A glutamate at the end of a helix marks one edge of the site on this target, a ribbon-helix-helix domain-containing protein from Rhodospirillales. Beside it lies a largely hydrophobic surface bordered by charged residues. The binder is a 76-residue minibinder. All structures here are computed, and every binding outcome is judged from those models rather than measured.

Target sequence: MSSKEKSGLVSRNVTIGAHRTSIRLEPDMWNALRDICRREHVTIHDIATVVSVRKASGSSLPAAMRVFVMAYFRMAATEEGHSLAGHGPGGAYMFSLAEKRSEEQDNADFAPLGGNEKLSARK

Starting design: SEPEERFRNSPLIRMLIAHLKDAMENNEAYEARVLFRAIVKAARGRGLNSEVVRELRREYEAFRERMRRLREERGL

Modelled complex:
């Protein structure tokens, strides 16, 4: 009870087959799972059951759920998506910093980038 | 159809299908049931009369019959 509130993990009960069990995951993992459920028209219990029947026997259910979330979104990642997010070889701009020192390698490279504090690439 | 193509290419659906086929190859009746039902539920949630689901259903029903025979043989 109190430990789940202090550890940054959130505990929820899920039903796996005929059994109810408790899973503790980070809030962002619960948010990702909720997003998956909405996109796929299934419940968290459906996902937990699928993950439970397919996880390696030595793996815990929470660990397997985290892997499932990562795999789900990784399958949606495309070269275009990586490019829009600024992913890639050193970020092209990291290597651009090295190649473009000839004119302004400088403090301008640290400009917070226009209009947002979180420069998540193209958004 | 475009909805069918999006369903077939869904990351979750592709993953579930691969796992379902693996479970059936390894005679895992419970796992296969869970996986097949999840695929059916996802199609129904989209309002989709899916050709992929119809094809999988035929394969899954053959698997169920095979598992029924195996259980009967062991029950003897």
């Amino acid at each position: 009870m109190s430990s789940k509130e202090k550890s940054g993990l959130v505990s929820r009960n899920v039903t796996i087959g005929a059994h109810r069990t408790s899973i503790r995951l980070e809030p962002d993992m619960w948010n990702a799972l909720r997003d998956i459920c909405r996109r796929e028209h299934v419940t968290i219990h459906d996902i937990a059951t699928v993950v439970s029947v397919r996880k390696a026997s030595g793996s815990s259910l929470p660990a397997a759920m985290r892997v499932f979330v990562m795999a789900y979104f990784r399958m949606a990642a495309t070269e275009e998506g990586h490019s829009l997010a600024g992913h890639g070889p050193g970020g092209a701009y990291m290597f651009s910093l090295a190649e473009k020192r000839s004119e302004e390698q400088d403090n301008a490279d640290f400009a917070p980038l226009g209009g947002n504090e979180k420069l998540s690439a193209r958004k | 159809s475009e909805p069918e193509e999006r369903f077939r290419n869904s990351p979750l659906i592709r993953m579930l299908i691969a796992h379902l086929k693996d479970a059936m190859e390894n005679n895992e009746a419970y796992e296969a049931r869970v996986l097949f039902r999840a695929i059916v539920k996802a199609a129904r949630g989209r309002g989709l009369n899916s050709e992929v689901v119809r094809e999988l259903r035929r394969e899954y029903e053959a698997f169920r019959e095979r598992m029924r025979r195996l259980r009967e043989e062991r029950g003897l």

That glutamate is target E40, which meets binder S10, L12 and R46. The binder's second and third helices cover target V50, V53, F68, Y72 and M75, and form salt bridges to target D46 and R54. Every mutation below is in the binder.

## Variant 1: position 16

With L to M at position 16, the predicted grip on the target loosens. L16 rests against target V50, whereas the methionine variant has no reliable pose. A branched leucine may fit this spot better than a longer, flexible chain.

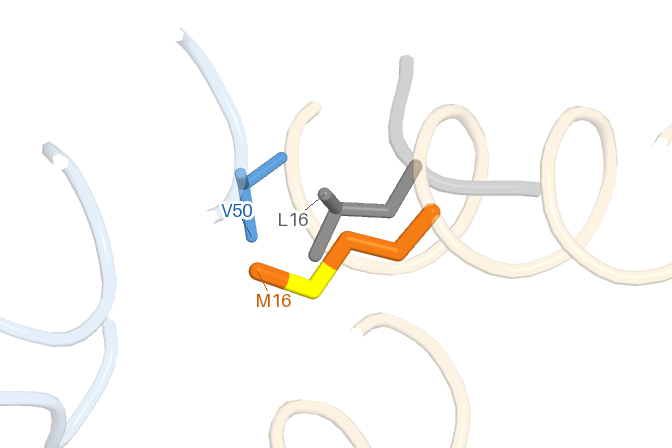
L to M at position 16 beside target V50, with the old side chain gray, the new one orange and target residues blue. The close-ups each come from a single predicted structure, whose polar contacts are dashed; the description keeps to bonds found in a majority of the models.

## Variant 2: positions 16 and 31

With L to A at position 16 and E to D at position 31, the modelled interaction weakens. Both mutations shorten side chains that lie against target valines, V50 and V53 respectively. The pose is uncertain, and their effects cannot be separated here.

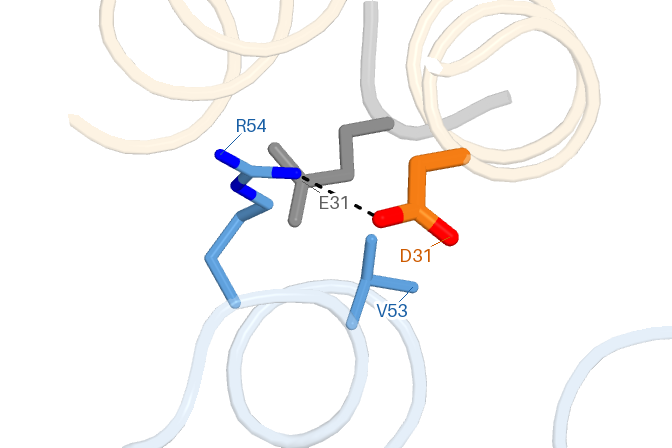
E to D at position 31, with target V53 and R54.

## Variant 3: position 41

Introducing K to N at position 41 is expected to lower binding sharply. K41, on the third helix, forms a salt bridge with target D46. Asparagine is shorter and neutral, which probably costs that link, though no dependable pose emerges.

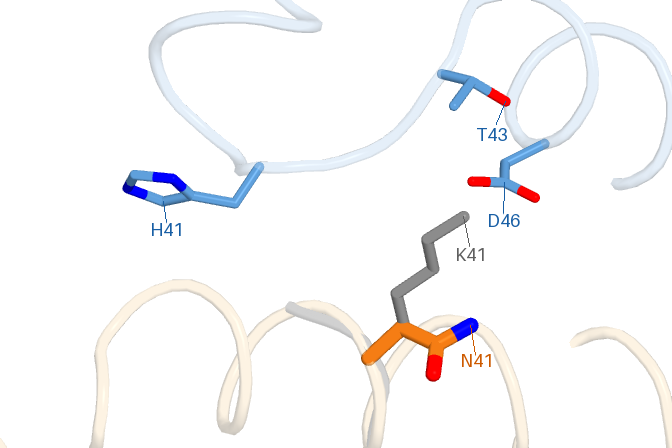
K to N at position 41, laid onto the earlier pose, with target H41, T43 and D46.

## Variant 4: position 35

L to F at position 35 is predicted to leave the binder better able to bind. Leucine touches target V50 and R54; phenylalanine keeps both and also reaches V53. The broader ring seems to cover this patch more fully. This becomes the working design.

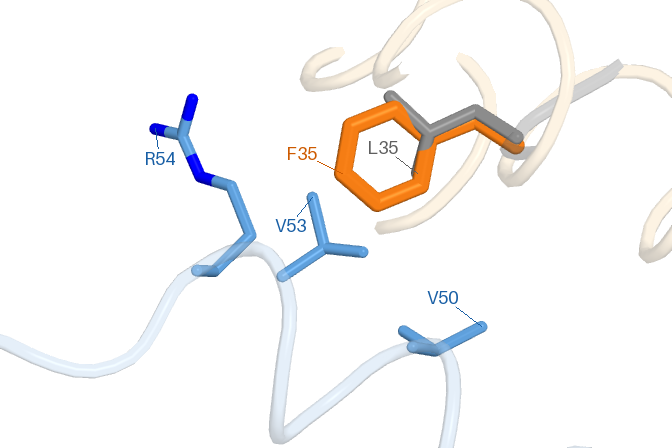
L to F at position 35, the old binder laid onto the new pose, with target V50, V53 and R54.

## Variant 5: position 46

With R to Q at position 46, the computed grip loosens greatly. Binder R46 pairs with target E40, hydrogen-bonds to the backbone of R39 and E40, and leans on H41. Glutamine lacks its charge and reach, a likely cause, and the variant cannot be placed with confidence.

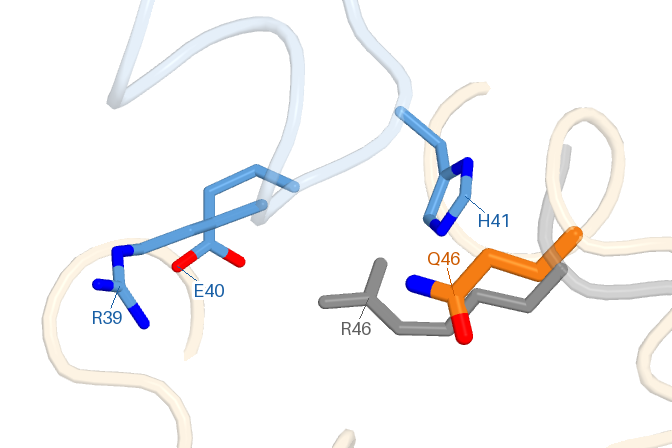
R to Q at position 46, with target R39, E40 and H41.

## Variant 6: positions 17 and 19

With I to T at position 17 and H to N at position 19, the predicted interaction strengthens. Neither residue at 17 holds a steady target contact. H19 lies against target R54, while N19 makes a backbone hydrogen bond to it, and R54 switches its salt bridge from binder E31 to E28. Neither mutation can be credited alone, and both join the working design.

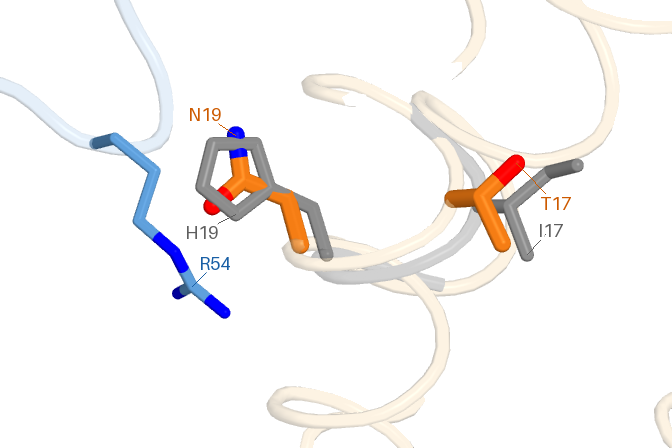
H to N at position 19 and I to T at position 17, with target R54.

## Variant 7: position 16

Introducing L to E at position 16 is predicted to lower binding steeply. The leucine contact with target V50 gives way to an uncertain pose. Burying a carboxylate against valine would plausibly be costly.

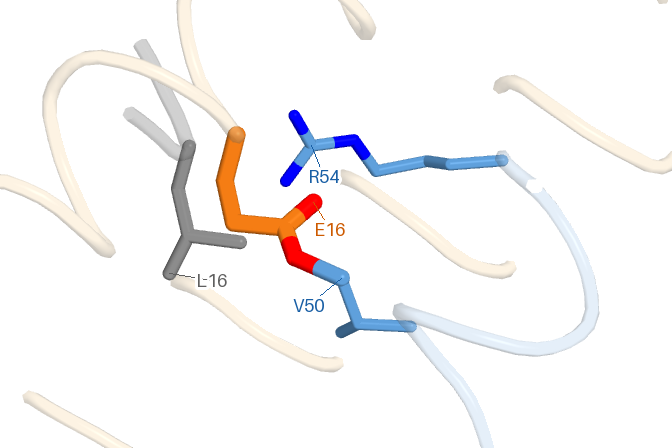
L to E at position 16, with target V50 and R54.

## Variant 8: position 10

S to H at position 10 is expected to leave the binder far less able to bind. S10, in the loop before the second helix, hydrogen-bonds to target E40. The histidine variant has no trustworthy pose; its ring may be too bulky to take the hydroxyl's place.

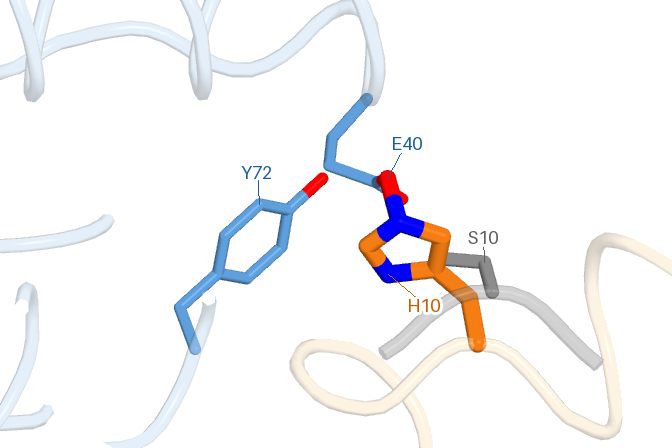
S to H at position 10, with target E40 and Y72.

## Variant 9: position 12

With L to R at position 12, the modelled grip loosens drastically. L12 sits among target E40, V42, F68 and Y72. Although E40 offers an opposite charge, the pocket is mostly nonpolar and probably unsuited to arginine. No convincing pose is found.

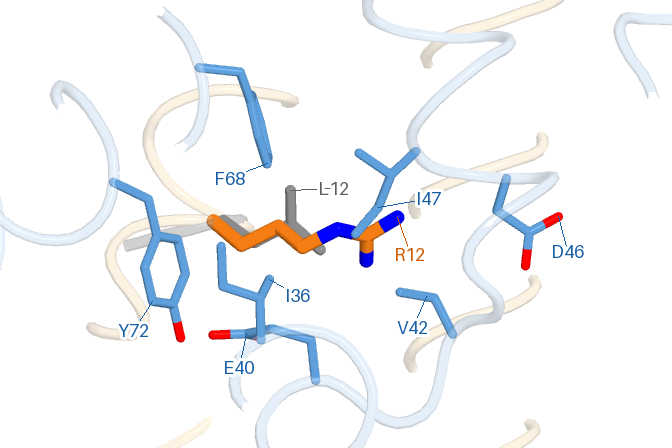
L to R at position 12, laid onto the earlier pose, with target I36, E40, V42, D46, I47, F68 and Y72.

## Variant 10: position 42

With A to H at position 42, the computed interaction is much weaker. Binder A42 only grazes target E40, H41 and V42, and the variant's placement is uncertain. A light contact may mean a narrow gap with no room for a ring.

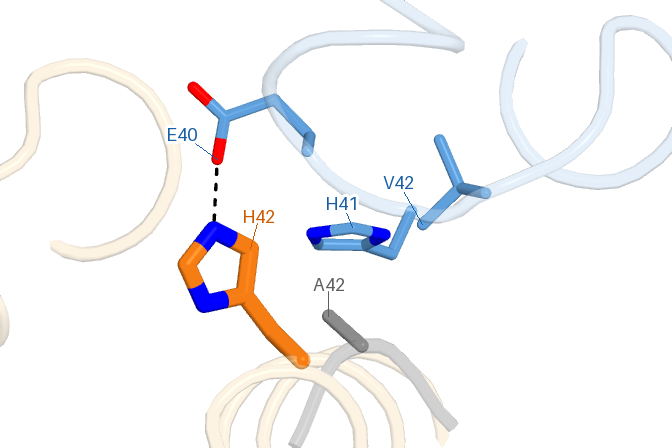
A to H at position 42, with target E40, H41 and V42.

## Variant 11: position 31

Introducing E to S at position 31 leaves predicted binding about the same. Serine touches target V53 just as glutamate does, suggesting that this contact needs neither length nor charge. The working design keeps E31.

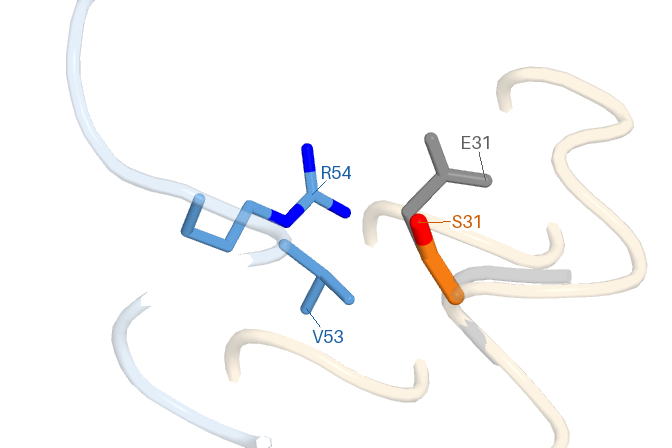
E to S at position 31, with target V53 and R54.

## Variant 12: position 12

L to W at position 12 is predicted to leave the binder less able to bind. Tryptophan keeps target E40, V42 and F68, adds I47 and V50, and loses Y72. Binder N19 gains a hydrogen bond to R54, but P11, R14 and M15 lose contact with target A76, M75 and F68 respectively. The large ring appears to push its neighbours away from the surface.

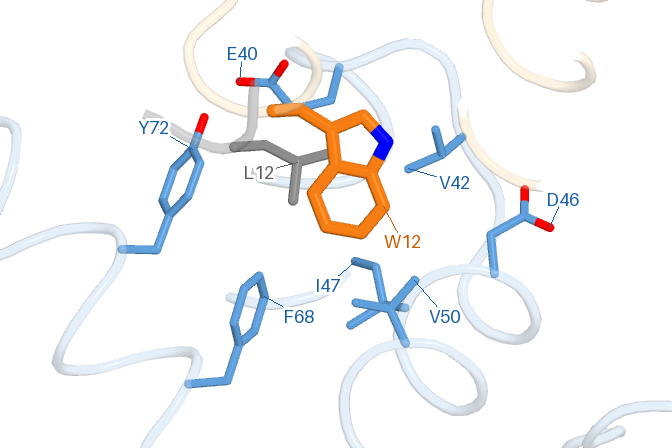
L to W at position 12, with target E40, V42, D46, I47, V50, F68 and Y72.

## Variant 13: position 12

With L to I at position 12, the predicted grip loosens greatly, and the pose becomes unreliable. Isoleucine matches leucine in size and hydrophobicity but branches closer to the backbone. The pocket by target V42 and F68 thus seems to select for shape as well as chemistry.

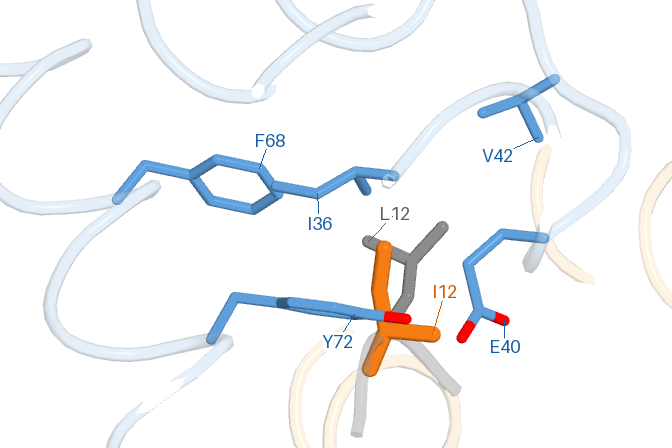
L to I at position 12, with target I36, E40, V42, F68 and Y72.

## Variant 14: position 13

With I to M at position 13, the modelled interaction weakens. I13 brushes target E40, while methionine makes no lasting contact. Binder L12 loses target Y72, and N19 gains a hydrogen bond to R54. These small shifts do not clearly explain the decline.

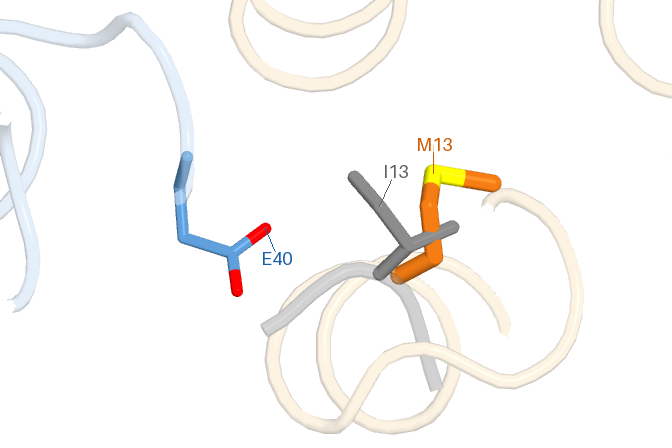
I to M at position 13, with target E40.

## Variant 15: position 16

Introducing L to A at position 16, this time alone, is expected to lower binding sharply. No secure pose results, and alanine is probably too short to reach target V50. Together with methionine and glutamate, it suggests that leucine's size, shape and nonpolar character all matter here.

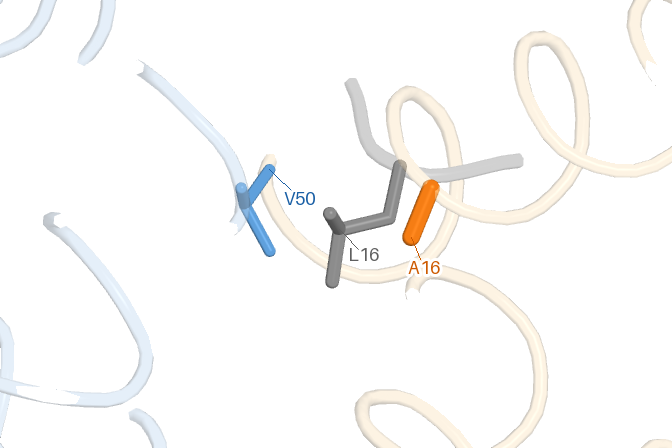
L to A at position 16, with target V50.

## Variant 16: position 46

R to Q at position 46, now on the updated working design, is predicted to leave the binder far less able to bind. This time a pose is available: Q46 still touches target H41, but the salt bridge to E40 and the hydrogen bonds to the R39 and E40 backbone are gone. That supports a need for arginine's charged, hydrogen-donating tip.

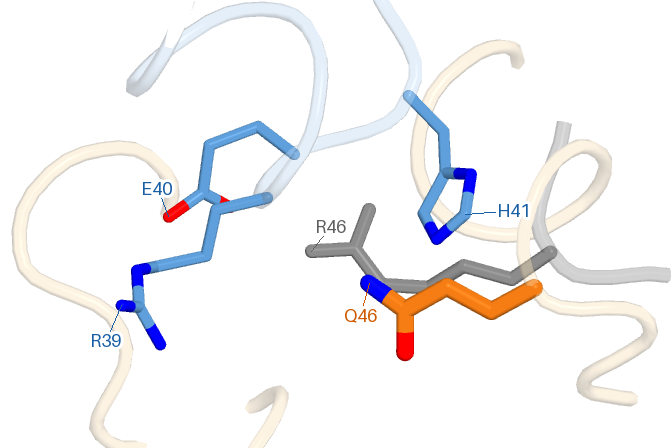
R to Q at position 46, with target R39, E40 and H41.

## Variant 17: position 30

With Y to H at position 30, the computed grip tightens greatly. Tyrosine rests on target V53, which histidine only skims. Binder E31 now lies against target R54 and regains its salt bridge, while the E28 bridge and the L12 contact with Y72 disappear. The smaller ring may let the third helix settle differently, but the contacts do not explain so large a gain. The mutation is kept.

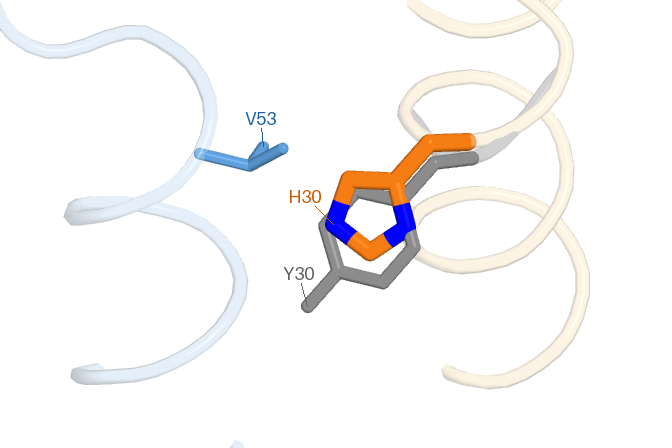
Y to H at position 30, with target V53.

## What this target wants

The best design is variant 17, which carries I to T at position 17, H to N at position 19, Y to H at position 30 and L to F at position 35. Its interface is modelled with confidence, and its predicted binding is far better than at the start.

Final design: SEPEERFRNSPLIRMLTANLKDAMENNEAHEARVFFRAIVKAARGRGLNSEVVRELRREYEAFRERMRRLREERGL

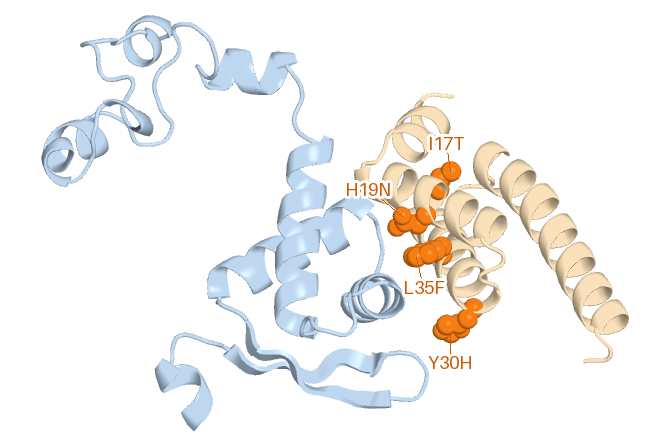
The final complex, with the target pale blue, the binder pale orange and side chains that differ from the start as orange spheres.

The predictions favor a closely fitted hydrophobic centre: leucine at binder position 12 in the pocket by target V42, I47 and F68, leucine at 16 against V50, and phenylalanine at 35 across V50, V53 and R54. Binder P11, R14, M15 and V34 extend the packing, though they are untested.

Around that centre, the models favor serine at 10 and arginine at 46 to hold target E40, and lysine at 41 to pair with D46. Binder D22 and E31 bridge to target R54, although position 31 tolerates serine in an earlier working design. Histidine is preferred to tyrosine at 30, and T17 and N19 are supported only as a pair.

The predictions argue against charge or altered shape at 12 and 16, shorter neutral side chains at 41 and 46, bulky rings at 10 and 42, and methionine in place of isoleucine at 13.